User: What is the target, and where is the site? These are the sequences.

Target: MLSIGIAAGGAAFSAAPASALSSYDCPGGTFCGWDGRDGAGNMIVQVNANCVLHDIGNGGAGDQLTSYWNRTRKTVGLYDWMGDHWQLLASVADNKRGTLPHAADKKTDAVQVCI

Starting nanobody: QVQLQESGGGLVAAGGSLRLSCAASGNTIKNYFMGWYRQAPGKERELVASIEPDDGTDYADSVKGRFTISRDNAKNTVYLAMASLKPEDTAVYYCAARDIRKPTLDALSPSAMDYWGQGTQVTVSS

The two are predicted to dock like this:
């Protein structure tokens, strides 16, 4: 993952910021989610295969999820809190990865492994 | 509303096999998390096997390699094939269903299940 290029030394004509060049960098056995398309950008959620609800909205990562990879060997549900009830946005089978459609993009407030 | 009815239980000798069926009515089970739970006398109800809407399966360690859960959406039925049965498998077996459209704090807990069957007795003689 990740490479960093900084032009250092006496010239100092450019300072390249650190950038993540890899996409879909997700450990086996986890569900990963990113704020960019196609597994790019910042990883905003990484959860293990426990069959529990992960409330990412209260953890400060809500409404950011754009892409995902499910490596948990379980089906994962992505849920939006509608103010008075939950709505299922997507059911992600094991080993599926991709970018959420516009209708579901940046709406996820909870991730549940084993749906 | 989903109604679940188990069948296929009975008395079997150790090392034998049984197949349980859970017929569902009132709604299709294709969007439901389905589980087989069991309860021996004096024990808490425990998860035995589960099958997700996308056919992902999971098993209790005590039954891995011996039990197989499957689903037939056309017949609206879930099955539990049990092989190499042991006396410790003796219990009432229950089919349960959970609607995946809402999340739950602990997905495998009996308290997370929305619907239960009445149970079928499995007795394994030594």
């Amino acid at each position: 993952m990740l490479s960093i290029g900084i032009a250092a030394g006496g010239a100092a004509f450019s300072a390249a910021p650190a950038s993540a060049l890899s996409s879909y960098d997700c450990p086996g056995g986890t569900f990963c989610g990113w704020d960019g398309r196609d597994g790019a950008g910042n990883m905003i959620v990484q959860v293990n295969a426990n069959c529990v609800l992960h409330d990412i909205g209260n953890g400060g990562a809500g409404d950011q999820l754009t892409s995902y990879w499910n490596r948990t060997r379980k089906t994962v549900g992505l849920y939006d809190w509608m103010g008075d009830h939950w709505q299922l946005l997507a059911s992600v089978a094991d080993n599926k990865r991709g970018t959420l459609p516009h209708a579901a993009d940046k709406k996820t407030d909870a991730v549940q492994v084993c749906i | 509303q989903v109604q679940l009815q188990e069948s296929g239980g009975g008395l079997v000798a150790a090392g034998g096999s049984l197949r349980l069926s859970c017929a569902a009515s009132g709604n299709t089970i294709k969007n439901y998390f389905m589980g087989w739970y069991r309860q021996a006398p004096g024990k808490e109800r425990e998860l035995v096997a589960s099958i997700e809407p996308d056919d992902g399966t999971d098993y209790a360690d005590s039954v891995k390699g011996r039990f197989t859960i499957s689903r037939d959406n056309a017949k609206n039925t879930v099955y539990l094939a049990m092989a190499s049965l042991k006396p410790e498998d003796t219990a009432v077996y229950y089919c349960a269903a959970r609607d995946i459209r809402k999340p739950t704090l602990d997905a495998l807990s009996p308290s997370a299940m929305d619907y239960w069957g009445q149970g079928t007795q499995v007795t394994v003689s030594s």

Reply: It is a Nocardia protein of peptidase inhibitor family I36, possibly a single domain. The site combines strand residues, including Cys51, Leu53, Tyr79, Trp86 and Gln112, with loop residues such as Lys74, Thr75, Ala93, Cys114 and Ile115. Numbering is sequential along each chain, without an antibody scheme. All structures and binding effects here are computed predictions, not measurements.

User: Is F33P, in the nanobody's CDR1, tolerated without loss of affinity?

Reply: No, affinity is predicted to drop. Neither the starting design nor this mutant settles into a reliable pose, so the comparison is uncertain and no contacts explain it.

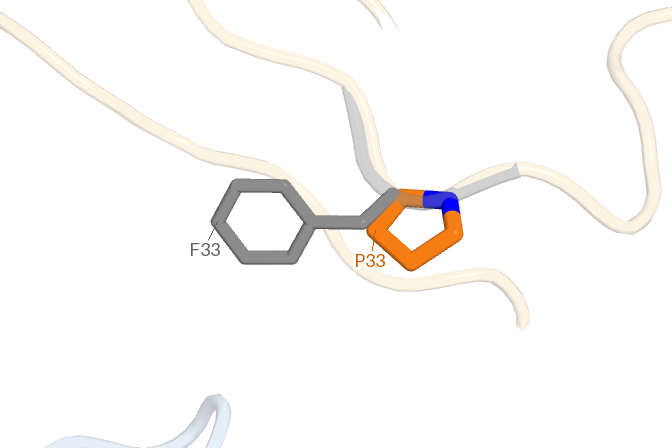
F33P, with the old binder laid onto the new pose and no target residue near enough to draw; close-ups show old side chains gray, new ones orange and target residues blue. Here and below, any dashes link polar atoms that lie close in one sampled model; the text counts only contacts that most of the models share.

User: I'm worried R98V in CDR3 might wreck binding. Should I be?

Reply: Yes, binding is predicted to worsen. A long, charged side chain becomes short and hydrophobic, but without a trustworthy pose the cause is unclear.

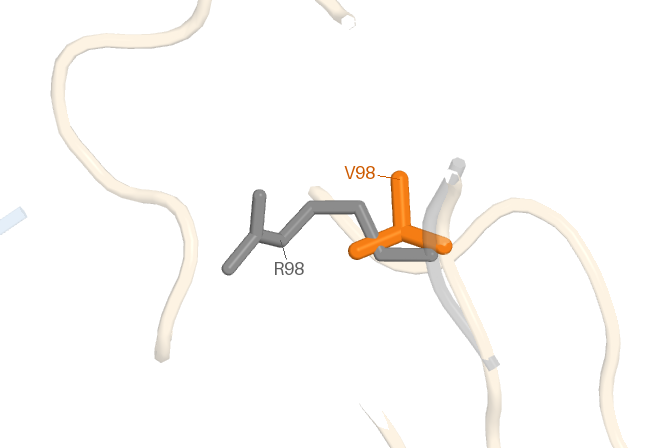
R98V, with the old binder laid onto the new pose and no target residue nearby.

User: Is binding enhanced by A107L, also in CDR3?

Reply: No, it is predicted to diminish. Leucine adds hydrophobic bulk, yet the nanobody still has no well-defined placement.

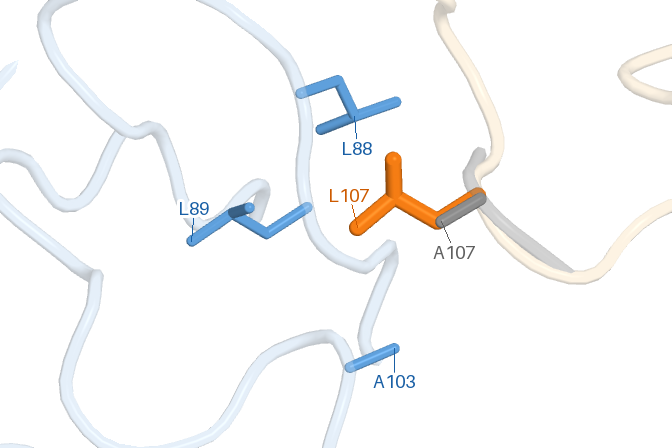
A107L near target Leu88, Leu89 and Ala103, with the old binder laid onto the new pose.

User: Would F33L bind weaker or stronger than the best design so far?

Reply: Weaker, the prediction suggests, than the starting design, which still leads. Leucine keeps the hydrophobic character without the ring, and the pose remains unresolved.

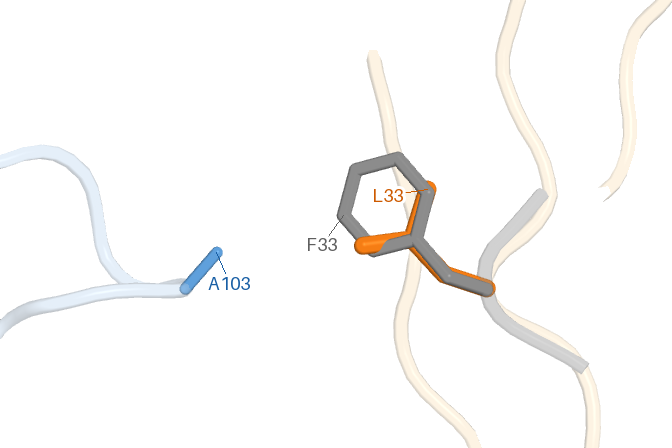
F33L near target Ala103, with the old binder laid onto the new pose.

User: If we introduce P103T in CDR3, should the binder improve?

Reply: No, expect a decline. Losing proline may loosen the loop, though no dependable structure supports that guess.

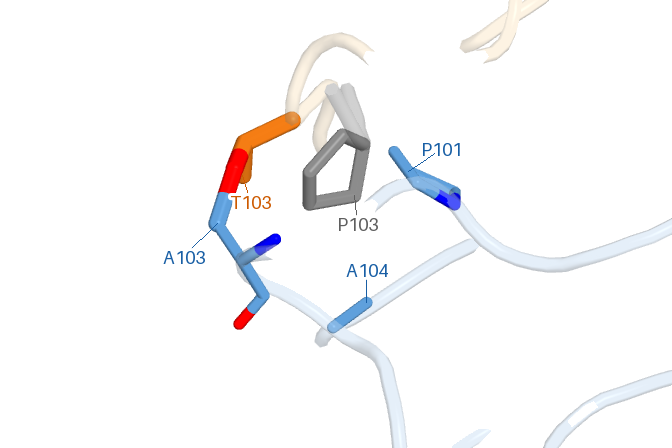
P103T near target Pro101, Ala103 and Ala104, with the old binder laid onto the new pose.

User: Describe the predicted binding consequence of F33Y.

Reply: Decline. Tyrosine keeps the ring and adds a hydroxyl, but the docking is too uncertain to say what either touches.

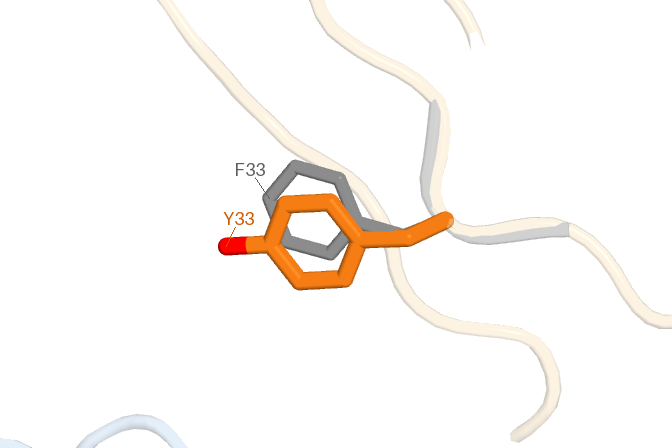
F33Y, with the old binder laid onto the new pose and no target residue in range.

User: Is P103F tolerated without loss of affinity?

Reply: No, a loss is predicted. An aromatic ring here produces no convincing pose either, so the starting design stays ahead, with the same doubt as before.

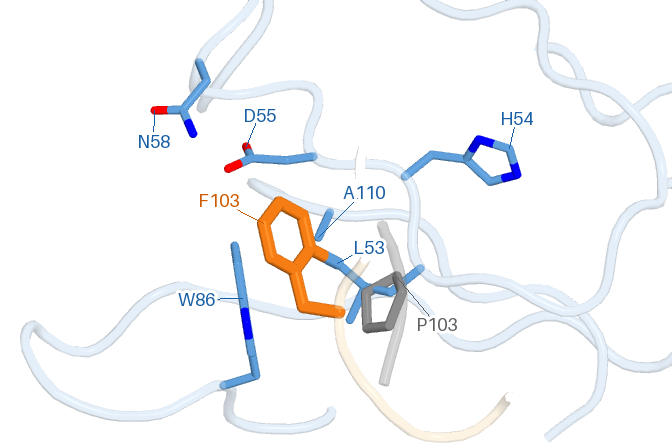
P103F near target Leu53, His54 and Trp86, with the old binder laid onto the new pose.

User: Should I worry that D54L in CDR2 will wreck binding?

Reply: No, it is predicted to enhance it. The nanobody now takes a defined pose, with its Leu54 resting against target Thr75 and Ala93. Those small, uncharged residues plausibly suit leucine better than aspartate, whose charge is costly to bury. D54L is carried forward as the best design so far.

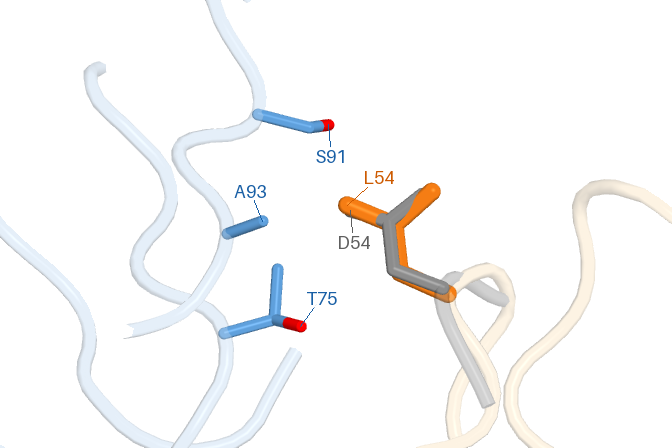
D54L beside target Thr75, Ser91 and Ala93.

User: Does F33I/E52W enhance binding?

Reply: No, predicted binding falls sharply. Before the change, binder Phe33 grazes target Cys114 and Ile115, while Glu52 in CDR2 hydrogen-bonds to the side chain and backbone of target Thr75 and lies against Thr75 and Ile115. The mutant has no reliable pose. Tryptophan may be too bulky there, but this pair cannot separate the two mutations.

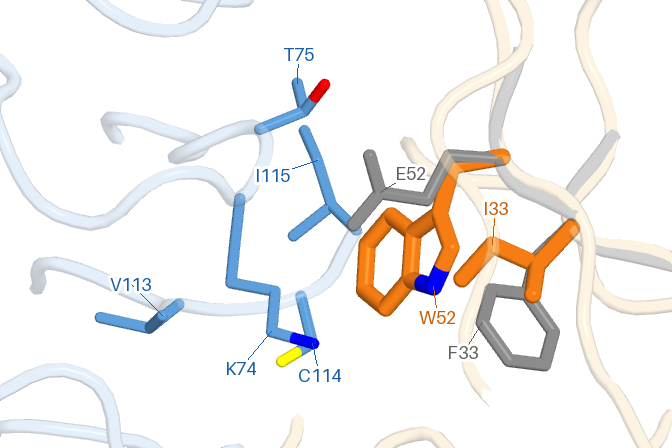
F33I/E52W laid onto the earlier pose, near target Lys74, Thr75, Cys114 and Ile115.

User: Would R101L/T104D, both in CDR3, bind weaker or stronger than the best design so far?

Reply: Much weaker, by prediction. Binder Arg101 only brushes target Tyr79, Trp86, Gln87 and Leu88, and the backbone of Thr104 hydrogen-bonds to target Gln112. With both replaced, the defined pose disappears. Removing a positive charge and adding a negative one could upset the loop, though neither can be blamed alone.

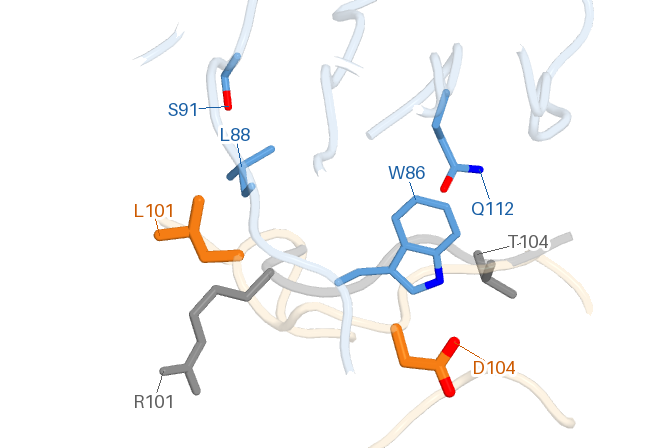
R101L/T104D laid onto the earlier pose, near target Trp86, Leu88 and Gln112.

User: Should we expect an improvement from P103V/L108F?

Reply: No, expect a steep decline. In CDR3, Pro103 nestles against target Leu53, Tyr79 and Trp86, and Leu108 leans on target Cys51. Both replacements are hydrophobic, yet the mutant no longer docks convincingly. Shape may matter as much as greasiness, at either position or both.

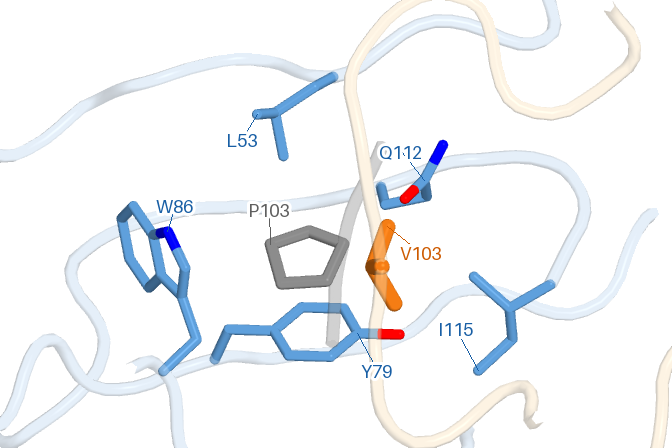
P103V from the double mutant, laid onto the earlier pose near target Leu53, Tyr79 and Trp86.

User: What is predicted for R98V now that Leu54 is present?

Reply: Decline, and a large one. The side chain of binder Arg98 hydrogen-bonds to the backbone of target Cys114. Valine has neither the reach nor a donor group, which probably explains why the pose is lost.

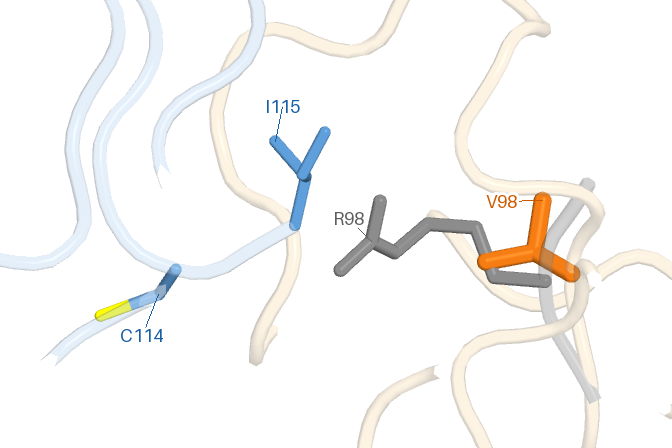
R98V laid onto the earlier pose, near target Cys114 and Ile115.

User: Is P103L tolerated without loss of affinity?

Reply: No, a large loss is predicted. Proline's packing against target Leu53, Tyr79 and Trp86 gives way to an uncertain pose. Every mutant replacing this proline has fared worse, suggesting that its compact ring fits the aromatic patch, holds CDR3 in shape, or both.

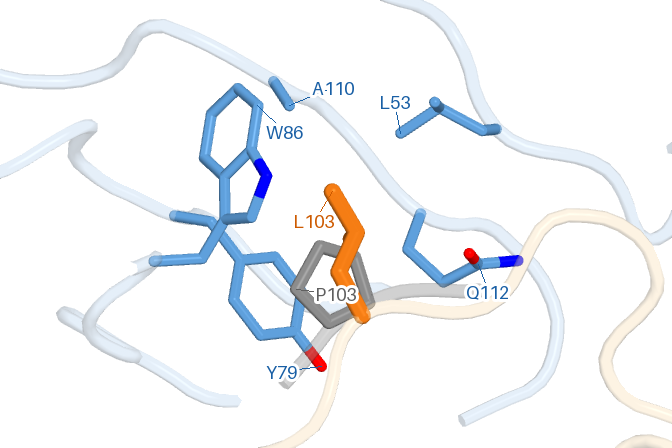
P103L beside target Leu53, Tyr79, Trp86 and Gln112.

User: I'm worried about T57S in CDR2. Should I be?

Reply: No, it seems to leave predicted binding alone. Neither threonine nor serine touches the target consistently, so the missing methyl apparently matters little. The best design so far keeps Thr57.

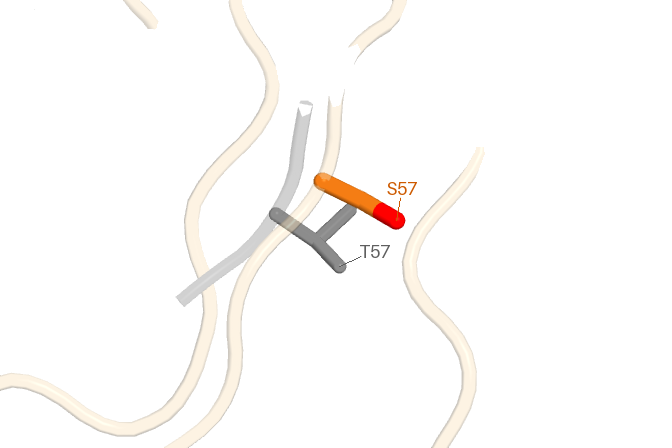
T57S, with no target residue close enough to draw.

User: Is binding enhanced by T104V?

Reply: Yes, it is predicted to be enhanced. Both residues hydrogen-bond to target Gln112 through their backbone, so the contacts don't explain the gain. Valine keeps threonine's branched shape with a methyl in place of the hydroxyl, perhaps suiting a less polar setting. It joins Leu54 in the best design so far.

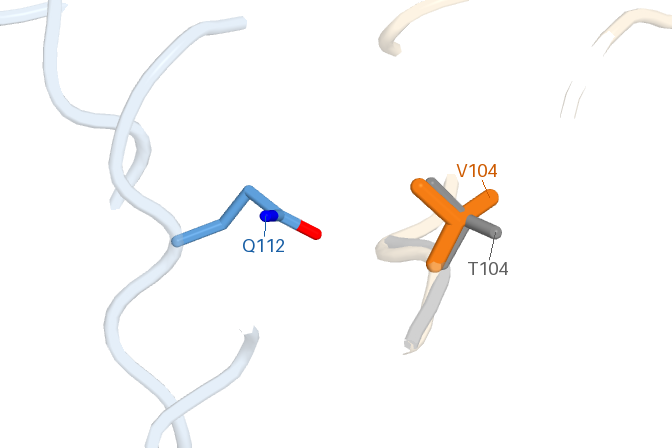
T104V beside target Gln112.

User: Would E52S bind weaker or stronger than that design?

Reply: Stronger, the prediction says. Binder Ser52 gives up glutamate's hydrogen bonds to target Thr75 and its packing on Ile115, but still touches Thr75 and hydrogen-bonds to the Ile115 backbone. Its neighbors gain too: the backbone of binder Pro53 bonds to Thr75, and Leu54 reaches target Ser91 and Val92. A smaller residue may let CDR2 settle closer, consistent with the poor showing of the tryptophan-containing pair. E52S is kept.

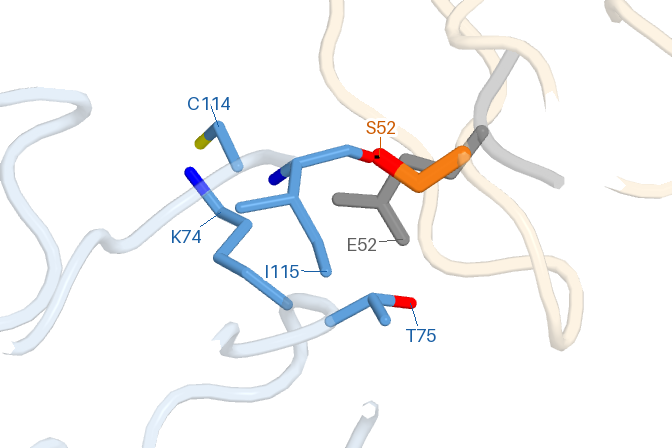
E52S beside target Lys74, Thr75, Cys114 and Ile115.

User: If we add F33I by itself, should the binder improve?

Reply: No, expect a large decline. Binder Phe33 now sits against both target Cys114 and Ile115, whereas isoleucine reaches only Ile115. CDR2 suffers as well: Ser52 stops packing on target Thr75, Pro53 loses its hydrogen bond to it, and Leu54 leaves target Val92. In this setting the ring seems to help seat the neighboring loop, so Phe33 stays.

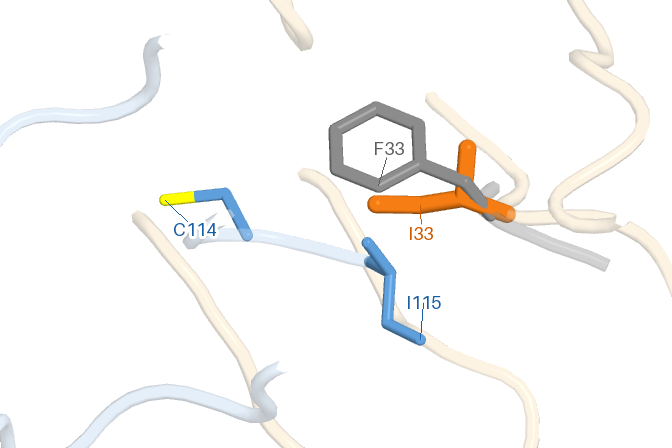
F33I beside target Cys114 and Ile115.

User: And the predicted consequence of F33I/P53V?

Reply: Improvement. Ile33 touches both target Cys114 and Ile115, as phenylalanine does. Where binder Pro53 bonds to target Thr75, Val53 instead packs on Ile115 and forms a backbone-to-backbone hydrogen bond with it. Ser52 switches its hydrogen bond from Ile115 to Thr75, and binder Leu108 gains contact with target Cys114, while Ile100 loses contact with target Leu88.

Since F33I alone fares so poorly, P53V is what rescues it, plausibly because valine has the backbone NH that proline lacks. P53V is untested alone, so whether Ile33 adds anything is unknown. Both are kept.

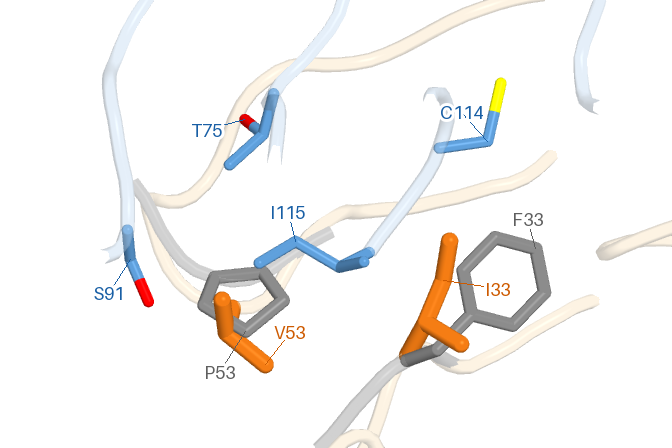
F33I/P53V beside target Thr75, Ser91, Cys114 and Ile115.

User: Which design is best overall?

Reply: The one carrying F33I/E52S/P53V/D54L/T104V. It is predicted to bind far better than the start, with a confidently modelled interface.

Final nanobody: QVQLQESGGGLVAAGGSLRLSCAASGNTIKNYIMGWYRQAPGKERELVASISVLDGTDYADSVKGRFTISRDNAKNTVYLAMASLKPEDTAVYYCAARDIRKPVLDALSPSAMDYWGQGTQVTVSS

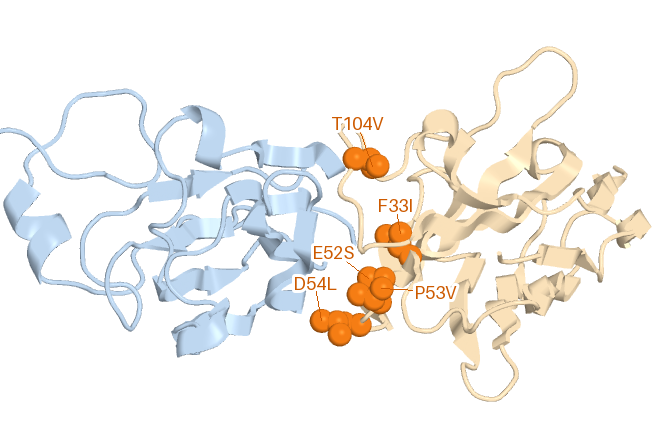
The final complex, with the target pale blue, the binder pale orange and side chains that differ from the start as orange spheres.

User: So what does this target want from a binder?

Reply: The predictions favor hydrophobic packing framed by backbone hydrogen bonds. In CDR2, they favor a small polar residue at 52 beside target Thr75, valine at 53 pairing with target Ile115, and leucine at 54 covering target Thr75, Ser91, Val92 and Ala93. Binder Asp58 forms a salt bridge with target Lys74, though no mutant tests it. Position 33 needs a hydrophobic side chain that meets target Cys114 and Ile115, and isoleucine serves only alongside Val53.

In CDR3, they favor Arg98 reaching the backbone of target Cys114, Pro103 against target Leu53, Tyr79, Trp86 and Gln112, and valine at 104. The backbones of binder Ile100, Val104, Leu105 and Ala107 bond to target Tyr79, Gln112, Leu53 and Cys51, respectively, while Ala107 and Leu108 cover target Cys51 and Cys114.

The predictions argue against replacing Pro103 or Arg98, and against the original acidic residues at 52 and 54. Tryptophan at 52, leucine at 101, aspartate at 104 and phenylalanine at 108 are also suspect, though each appears only in a pair.